Nanobody substitutions against an Aeromicrobium SDR family oxidoreductase

Target, an SDR family NAD(P)-dependent oxidoreductase from Aeromicrobium (possibly a single domain): MAADRIVVGSAGDDTGARTIARRLRDEGHEIVFVGGRQSPEQLAATAVAEDAVRVVVDAGSSDAQRVRDALHALGAGDITVEPAV

Starting nanobody, numbered sequentially along the chain: DVQLVESGGGLVQPGGSLRLSCAASGRTFSSNIMGWFRQAPGKEREFVVAIILGITFNDAVSLEGRFTISRDNAKNTVYLQINSLRPEDTAVYYCASLSGSNARGFRRVSGMDYWGQGTLVTVSS

The structures and binding outcomes here were all computed, with no experimental measurements behind them.

Candidate 1. The prediction for Phe106→Arg in CDR3 was that binding stayed flat. Phe106 had packed against target Val48 and Ala49, whereas arginine reached only Val48. The pose shifted: binder Ile52 gained Ala49, Ala103 lost Val48, and Gly100 and Ala103 lost their backbone hydrogen bonds to the target. Phe106 was retained.

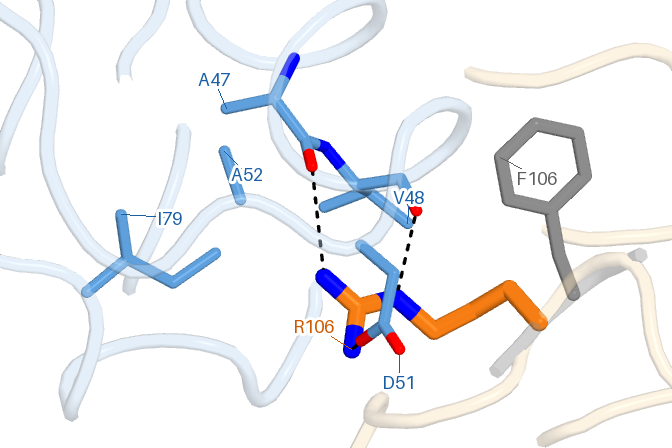
Phe106→Arg near target Val48, Asp51 and Ile79, with the old binder laid onto the new pose (old side chain gray, new orange, target residues blue). The close-ups each come from a single predicted structure, whose polar contacts are dashed; the text counts only contacts that most of the models share.

Candidate 2. With Arg104→Trp in CDR3, the baseline was predicted to remain the better binder. Arg104 had formed a salt bridge with target Asp78 and packed against Ile79. Tryptophan had no charge to offer the carboxylate, which probably mattered, and the complex could not be modelled reliably.

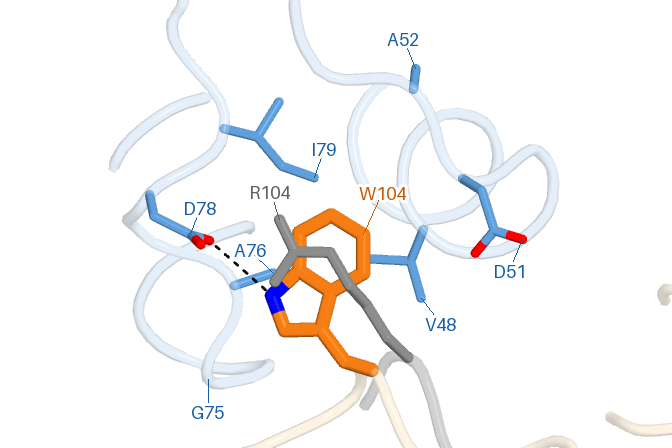
Arg104→Trp near target Gly75, Asp78 and Ile79.

Candidate 3. The Arg104→Ile change hurt predicted binding severely, and no dependable pose emerged. Isoleucine might have suited target Ile79, but it could not pair with Asp78. Hydrophobic character alone seemed a poor replacement for arginine, which stayed.

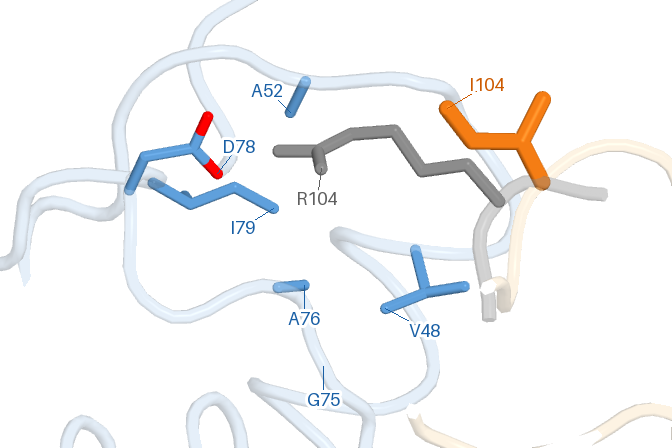
Arg104→Ile near target Ala76, Asp78 and Ile79.

Candidate 4. Gly100→Leu in CDR3 seemed to enhance affinity in the model. Glycine's backbone hydrogen bond to target Gly75 gave way to a glancing leucine contact with Ala73 and Leu74, while binder Arg104 picked up a hydrogen bond to the Gly75 backbone. Binder Asn32 lost its bond to the Ala73 backbone, and Ile33 and Ile52 lost Leu74. This mixed exchange did not clearly explain the gain, though leucine may have steadied the loop. The candidate became the baseline.

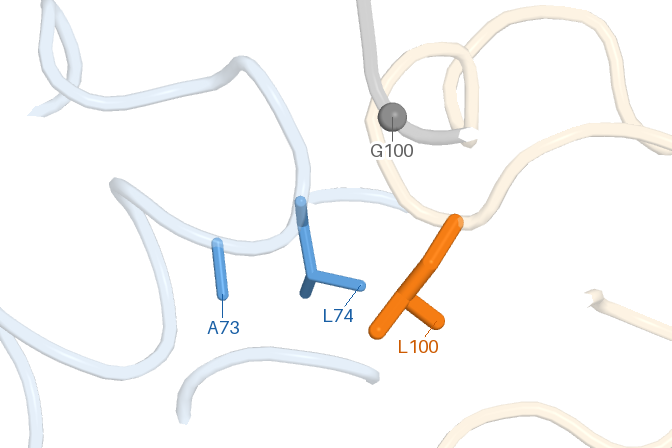
Gly100→Leu beside target Ala73 and Leu74.

Candidate 5. Relative to the baseline, Phe106→Glu made the predicted interaction much weaker. The ring had rested on target Ala49, and the variant had no trustworthy pose. Since arginine had been tolerated on the starting design, losing the ring was probably not the whole cause. A carboxylate may have been especially unwelcome against this nonpolar patch of an acidic target.

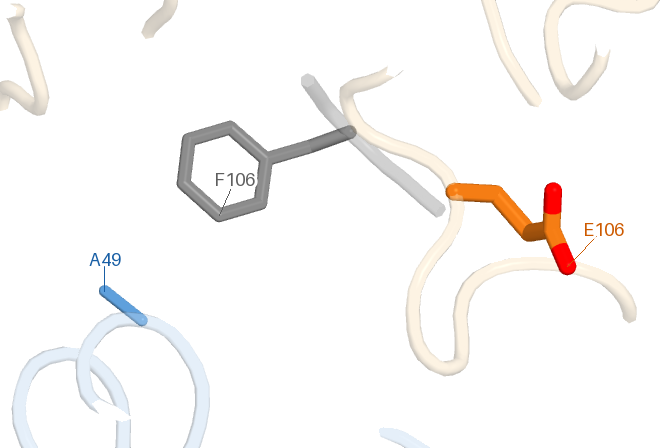
Phe106→Glu near target Ala49, laid onto the earlier design's pose.

Candidate 6. For Leu53→Asp/Phe57→Ser in CDR2, computed binding was sharply down. Leu53 had packed against target Glu41 and Leu74, and Phe57 against Ala45, Thr46 and Ala49. The pair removed two hydrophobic side chains and could have put like charges together at Glu41. The pose was unresolved, and neither substitution could be blamed alone.

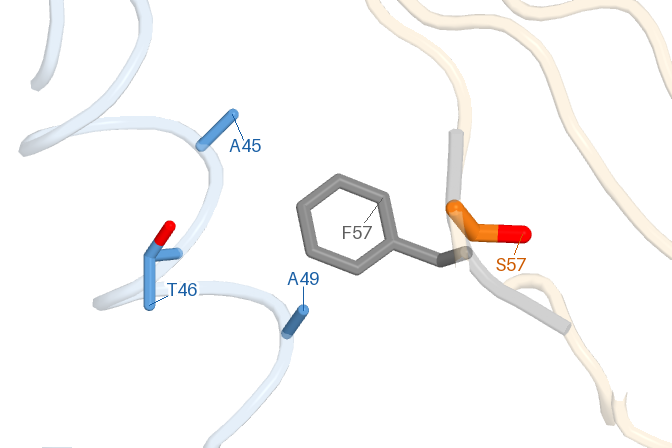
Phe57→Ser near target Ala45, Thr46 and Ala49, laid onto the earlier design's pose.

Candidate 7. With Ile52→Tyr/Ile55→Glu in CDR2, the baseline was expected to be by far the better binder. Both isoleucines had contacted target Ala45, and Ile55 also met Gln42. No reliable complex was obtained. Tyrosine may have crowded the helix, or glutamate may have been repelled by target Glu41, but the effects were not separated.

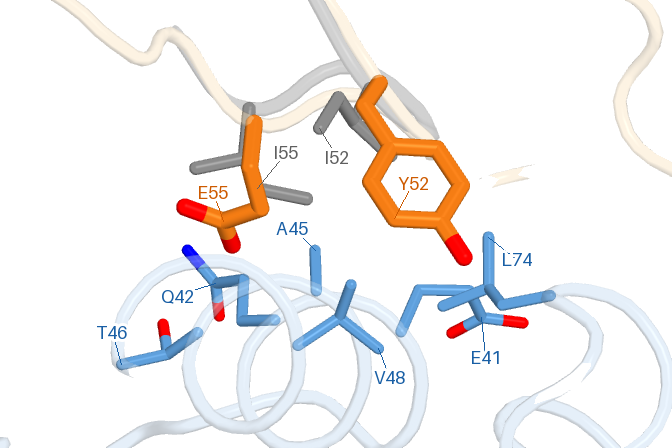
Ile52→Tyr/Ile55→Glu near target Glu41, Gln42 and Ala45, laid onto the earlier design's pose.

Candidate 8. The Arg104→Asp change greatly hurt predicted binding and left the pose uncertain. In this baseline, arginine hydrogen-bonded to the target Gly75 backbone, packed against Ala76 and paired with Asp78. Aspartate could supply neither the hydrogen-bond donor nor the positive charge, and probably repelled Asp78.

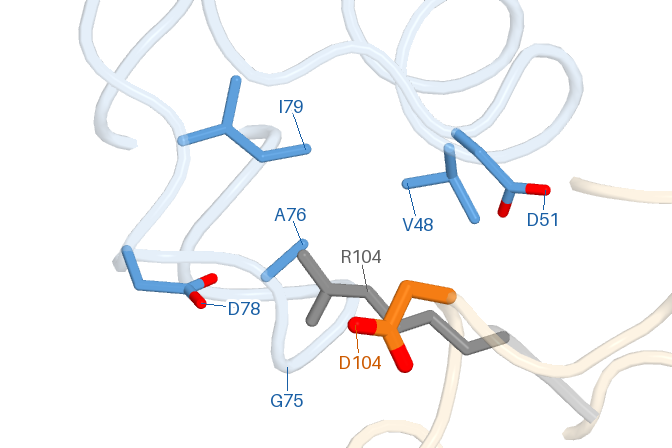
Arg104→Asp near target Gly75, Ala76 and Asp78.

Candidate 9. Leu53→Trp/Ser101→Arg, spanning CDR2 and CDR3, appeared to raise the computed affinity. Tryptophan kept leucine's contacts with target Glu41 and Leu74 and extended to Ala70 and Ala73, although binder Ile52 lost Ala45. Arg101, like the serine, only grazed target Ala73, Leu74 and Gly75. A broad ring bridging two helices was a plausible explanation, but the pair was tested together. Both were carried into the new baseline.

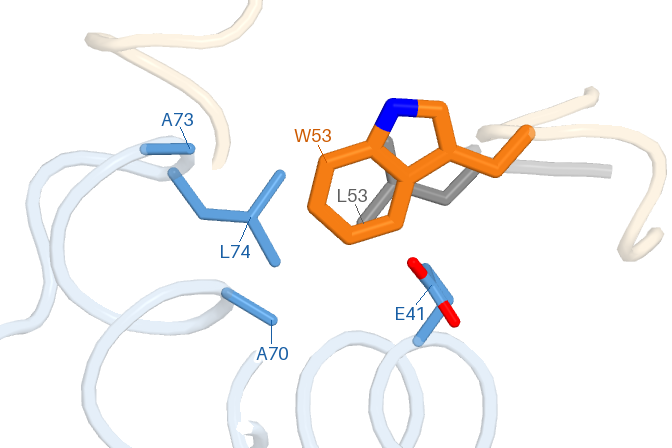
Leu53→Trp among target Glu41, Ala70, Ala73 and Leu74.

Candidate 10. Relative to the baseline, Trp53→Ser/Arg104→Tyr made the modelled interaction far weaker, with no convincing pose. Serine was too small to span the tryptophan's patch, and tyrosine could not form the salt bridge to target Asp78. Earlier results suggested that losing Arg104 could have sufficed, so the cost of Ser53 remained unknown.

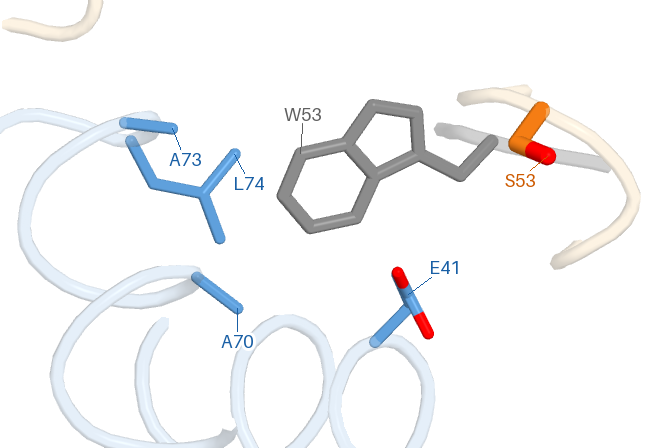
Trp53→Ser near target Glu41, Ala70, Ala73 and Leu74, laid onto the earlier design's pose.

Candidate 11. The prediction for Phe57→Leu was that binding held level. Leucine only brushed target Ala45 and Ala49, where the ring had packed against both and Thr46. Binder Trp53 lost Ala73, but Ile52 gained Leu74, Ile55 gained Ala45 and Arg104 gained Ile79, perhaps compensating. The baseline kept Phe57.

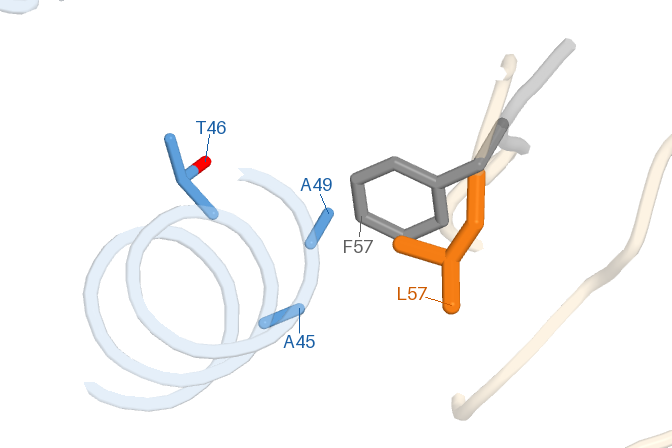
Phe57→Leu beside target Ala45, Thr46 and Ala49.

Candidate 12. With Trp53→Leu/Ile55→Val, the baseline was predicted to be roughly matched. Leucine held target Glu41 and Leu74 but gave up Ala70 and Ala73. Valine kept Gln42 and added Ala45, which binder Ile52 also regained. Closer packing on that helix may have offset the smaller footprint, so tryptophan did not appear indispensable. The pair was not adopted.

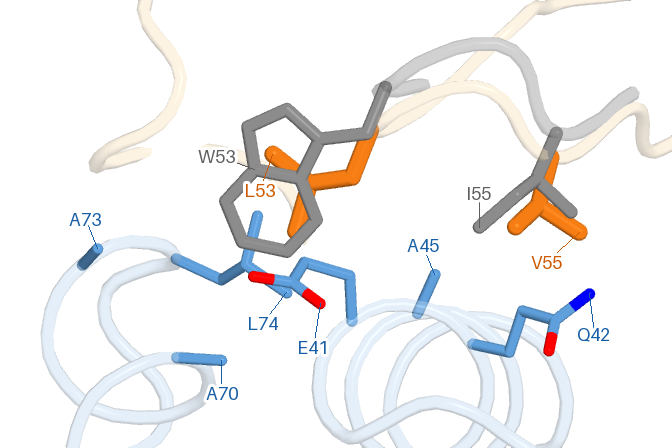
Trp53→Leu/Ile55→Val near target Glu41, Gln42, Ala45 and Leu74.

Candidate 13. The Phe106→Trp change hurt predicted binding badly. Tryptophan kept the contact with target Ala49 and added Val48, so the contacts did not explain the loss. The wide, rigid ring may have been harder to accommodate than phenylalanine or a flexible arginine. Phe106 stayed.

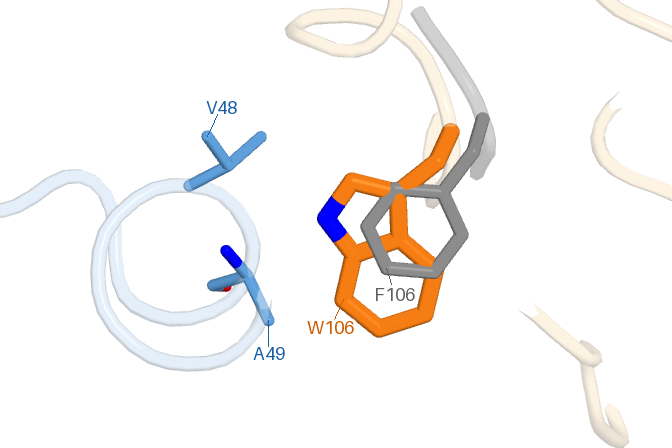
Phe106→Trp beside target Val48 and Ala49.

Candidate 14. Phe57→Thr seemed to leave the modelled affinity intact. Threonine retained only target Ala49, while binder Ile52 gained Ala45 and Ala49, and Trp53 gained Ala45. As with leucine here, neighbouring side chains apparently made up for the missing ring. The baseline was unchanged.

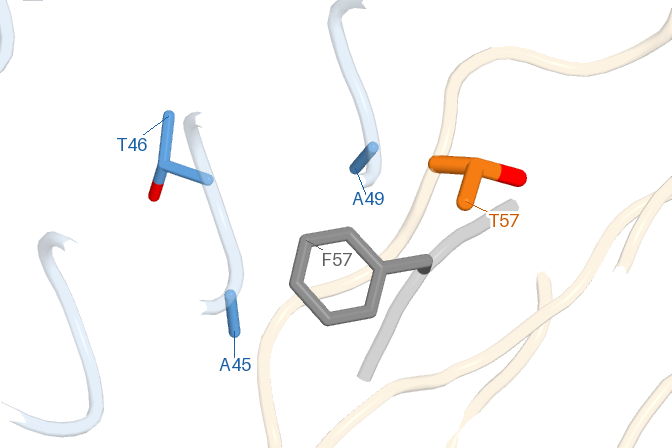
Phe57→Thr beside target Ala45, Thr46 and Ala49.

Candidate 15. Relative to the baseline, Arg101→Asn made the predicted interaction neither stronger nor weaker. Both side chains merely skimmed target Ala73, Leu74 and Gly75, suggesting that the positive charge contributed little at this edge of the interface. Arg101 remained.

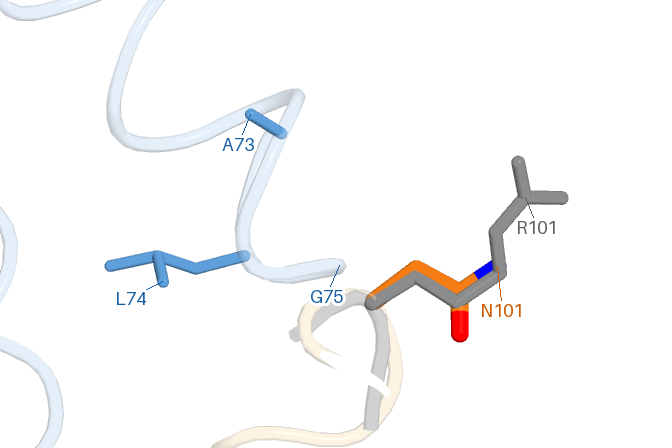
Arg101→Asn near target Ala73, Leu74 and Gly75.

Candidate 16. For Arg101→Leu, computed binding was flat. Leucine turned a marginal contact into packing against target Ala73, without evident benefit, and was not kept. Charged, polar and nonpolar residues had now performed alike here, which pointed indirectly to Trp53 as the likelier source of the gain in candidate 9.

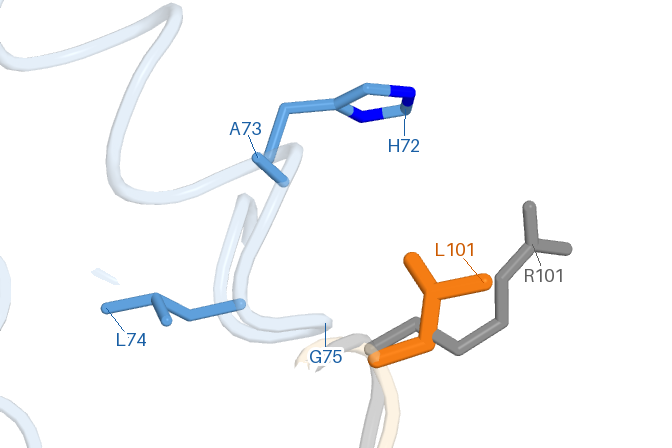
Arg101→Leu near target His72, Ala73, Leu74 and Gly75.

Candidate 17. With Gly54→Asp in CDR2, the baseline was predicted to be outperformed. Neither residue made a persistent contact with the target, and neighbouring Trp53 lost target Ala73, so the contacts did not account for the improvement. Aspartate may have favored a useful loop conformation. The substitution was kept.

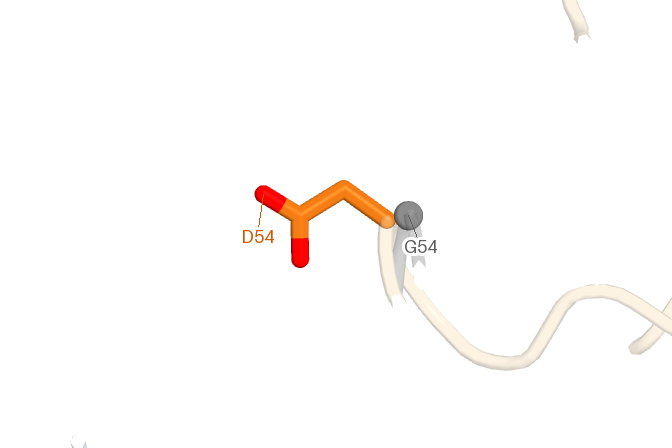
Gly54→Asp, with no target residue close enough to be drawn.

Candidate 17 was the best design overall, carrying Leu53→Trp/Gly54→Asp/Gly100→Leu/Ser101→Arg. It was predicted to bind far better than the starting nanobody, with moderate confidence in the modelled interface.

Final sequence: DVQLVESGGGLVQPGGSLRLSCAASGRTFSSNIMGWFRQAPGKEREFVVAIIWDITFNDAVSLEGRFTISRDNAKNTVYLQINSLRPEDTAVYYCASLSLRNARGFRRVSGMDYWGQGTLVTVSS

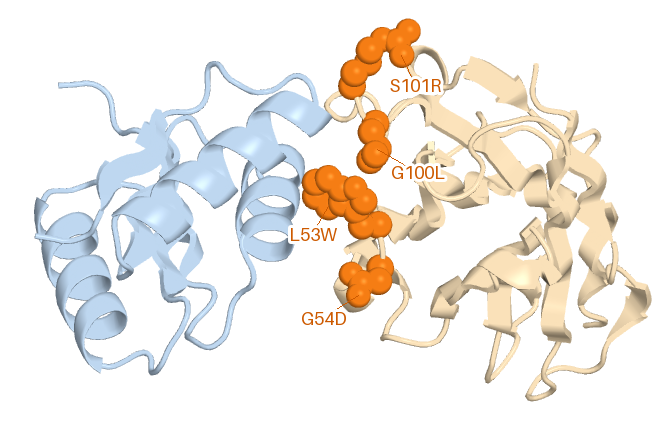
The whole final complex, with the target pale blue, the binder pale orange and side chains that differ from the start as orange spheres.

The predictions favored hydrophobic coverage of two target helices, one bearing Glu41 to Ala49 and the other Ala70 to Leu74, together with polar anchoring to the loop that followed. Binder Arg104 was the clearest requirement, pairing with target Asp78 and hydrogen-bonding to the Gly75 backbone. In the final model, binder Ala103 and Arg107 added hydrogen bonds to the backbones of target Leu74 and Ala49, though neither was varied.

Among the binder's packing positions, the models favored a sizeable hydrophobic residue at 53 and leucine at 100, both against target Leu74, and phenylalanine at 106 against Ala49. A branched aliphatic residue suited 55, beside target Gln42. Position 57 accepted phenylalanine, leucine or threonine, position 101 was permissive, and aspartate was preferred to glycine at 54, away from direct contact.

The predictions argued against replacing Arg104, against glutamate or tryptophan at 106, and against the pairs Asp53/Ser57 and Tyr52/Glu55. Every candidate that put an acidic residue at a contacting position fared much worse, and extra contacts alone did not guarantee better predicted binding.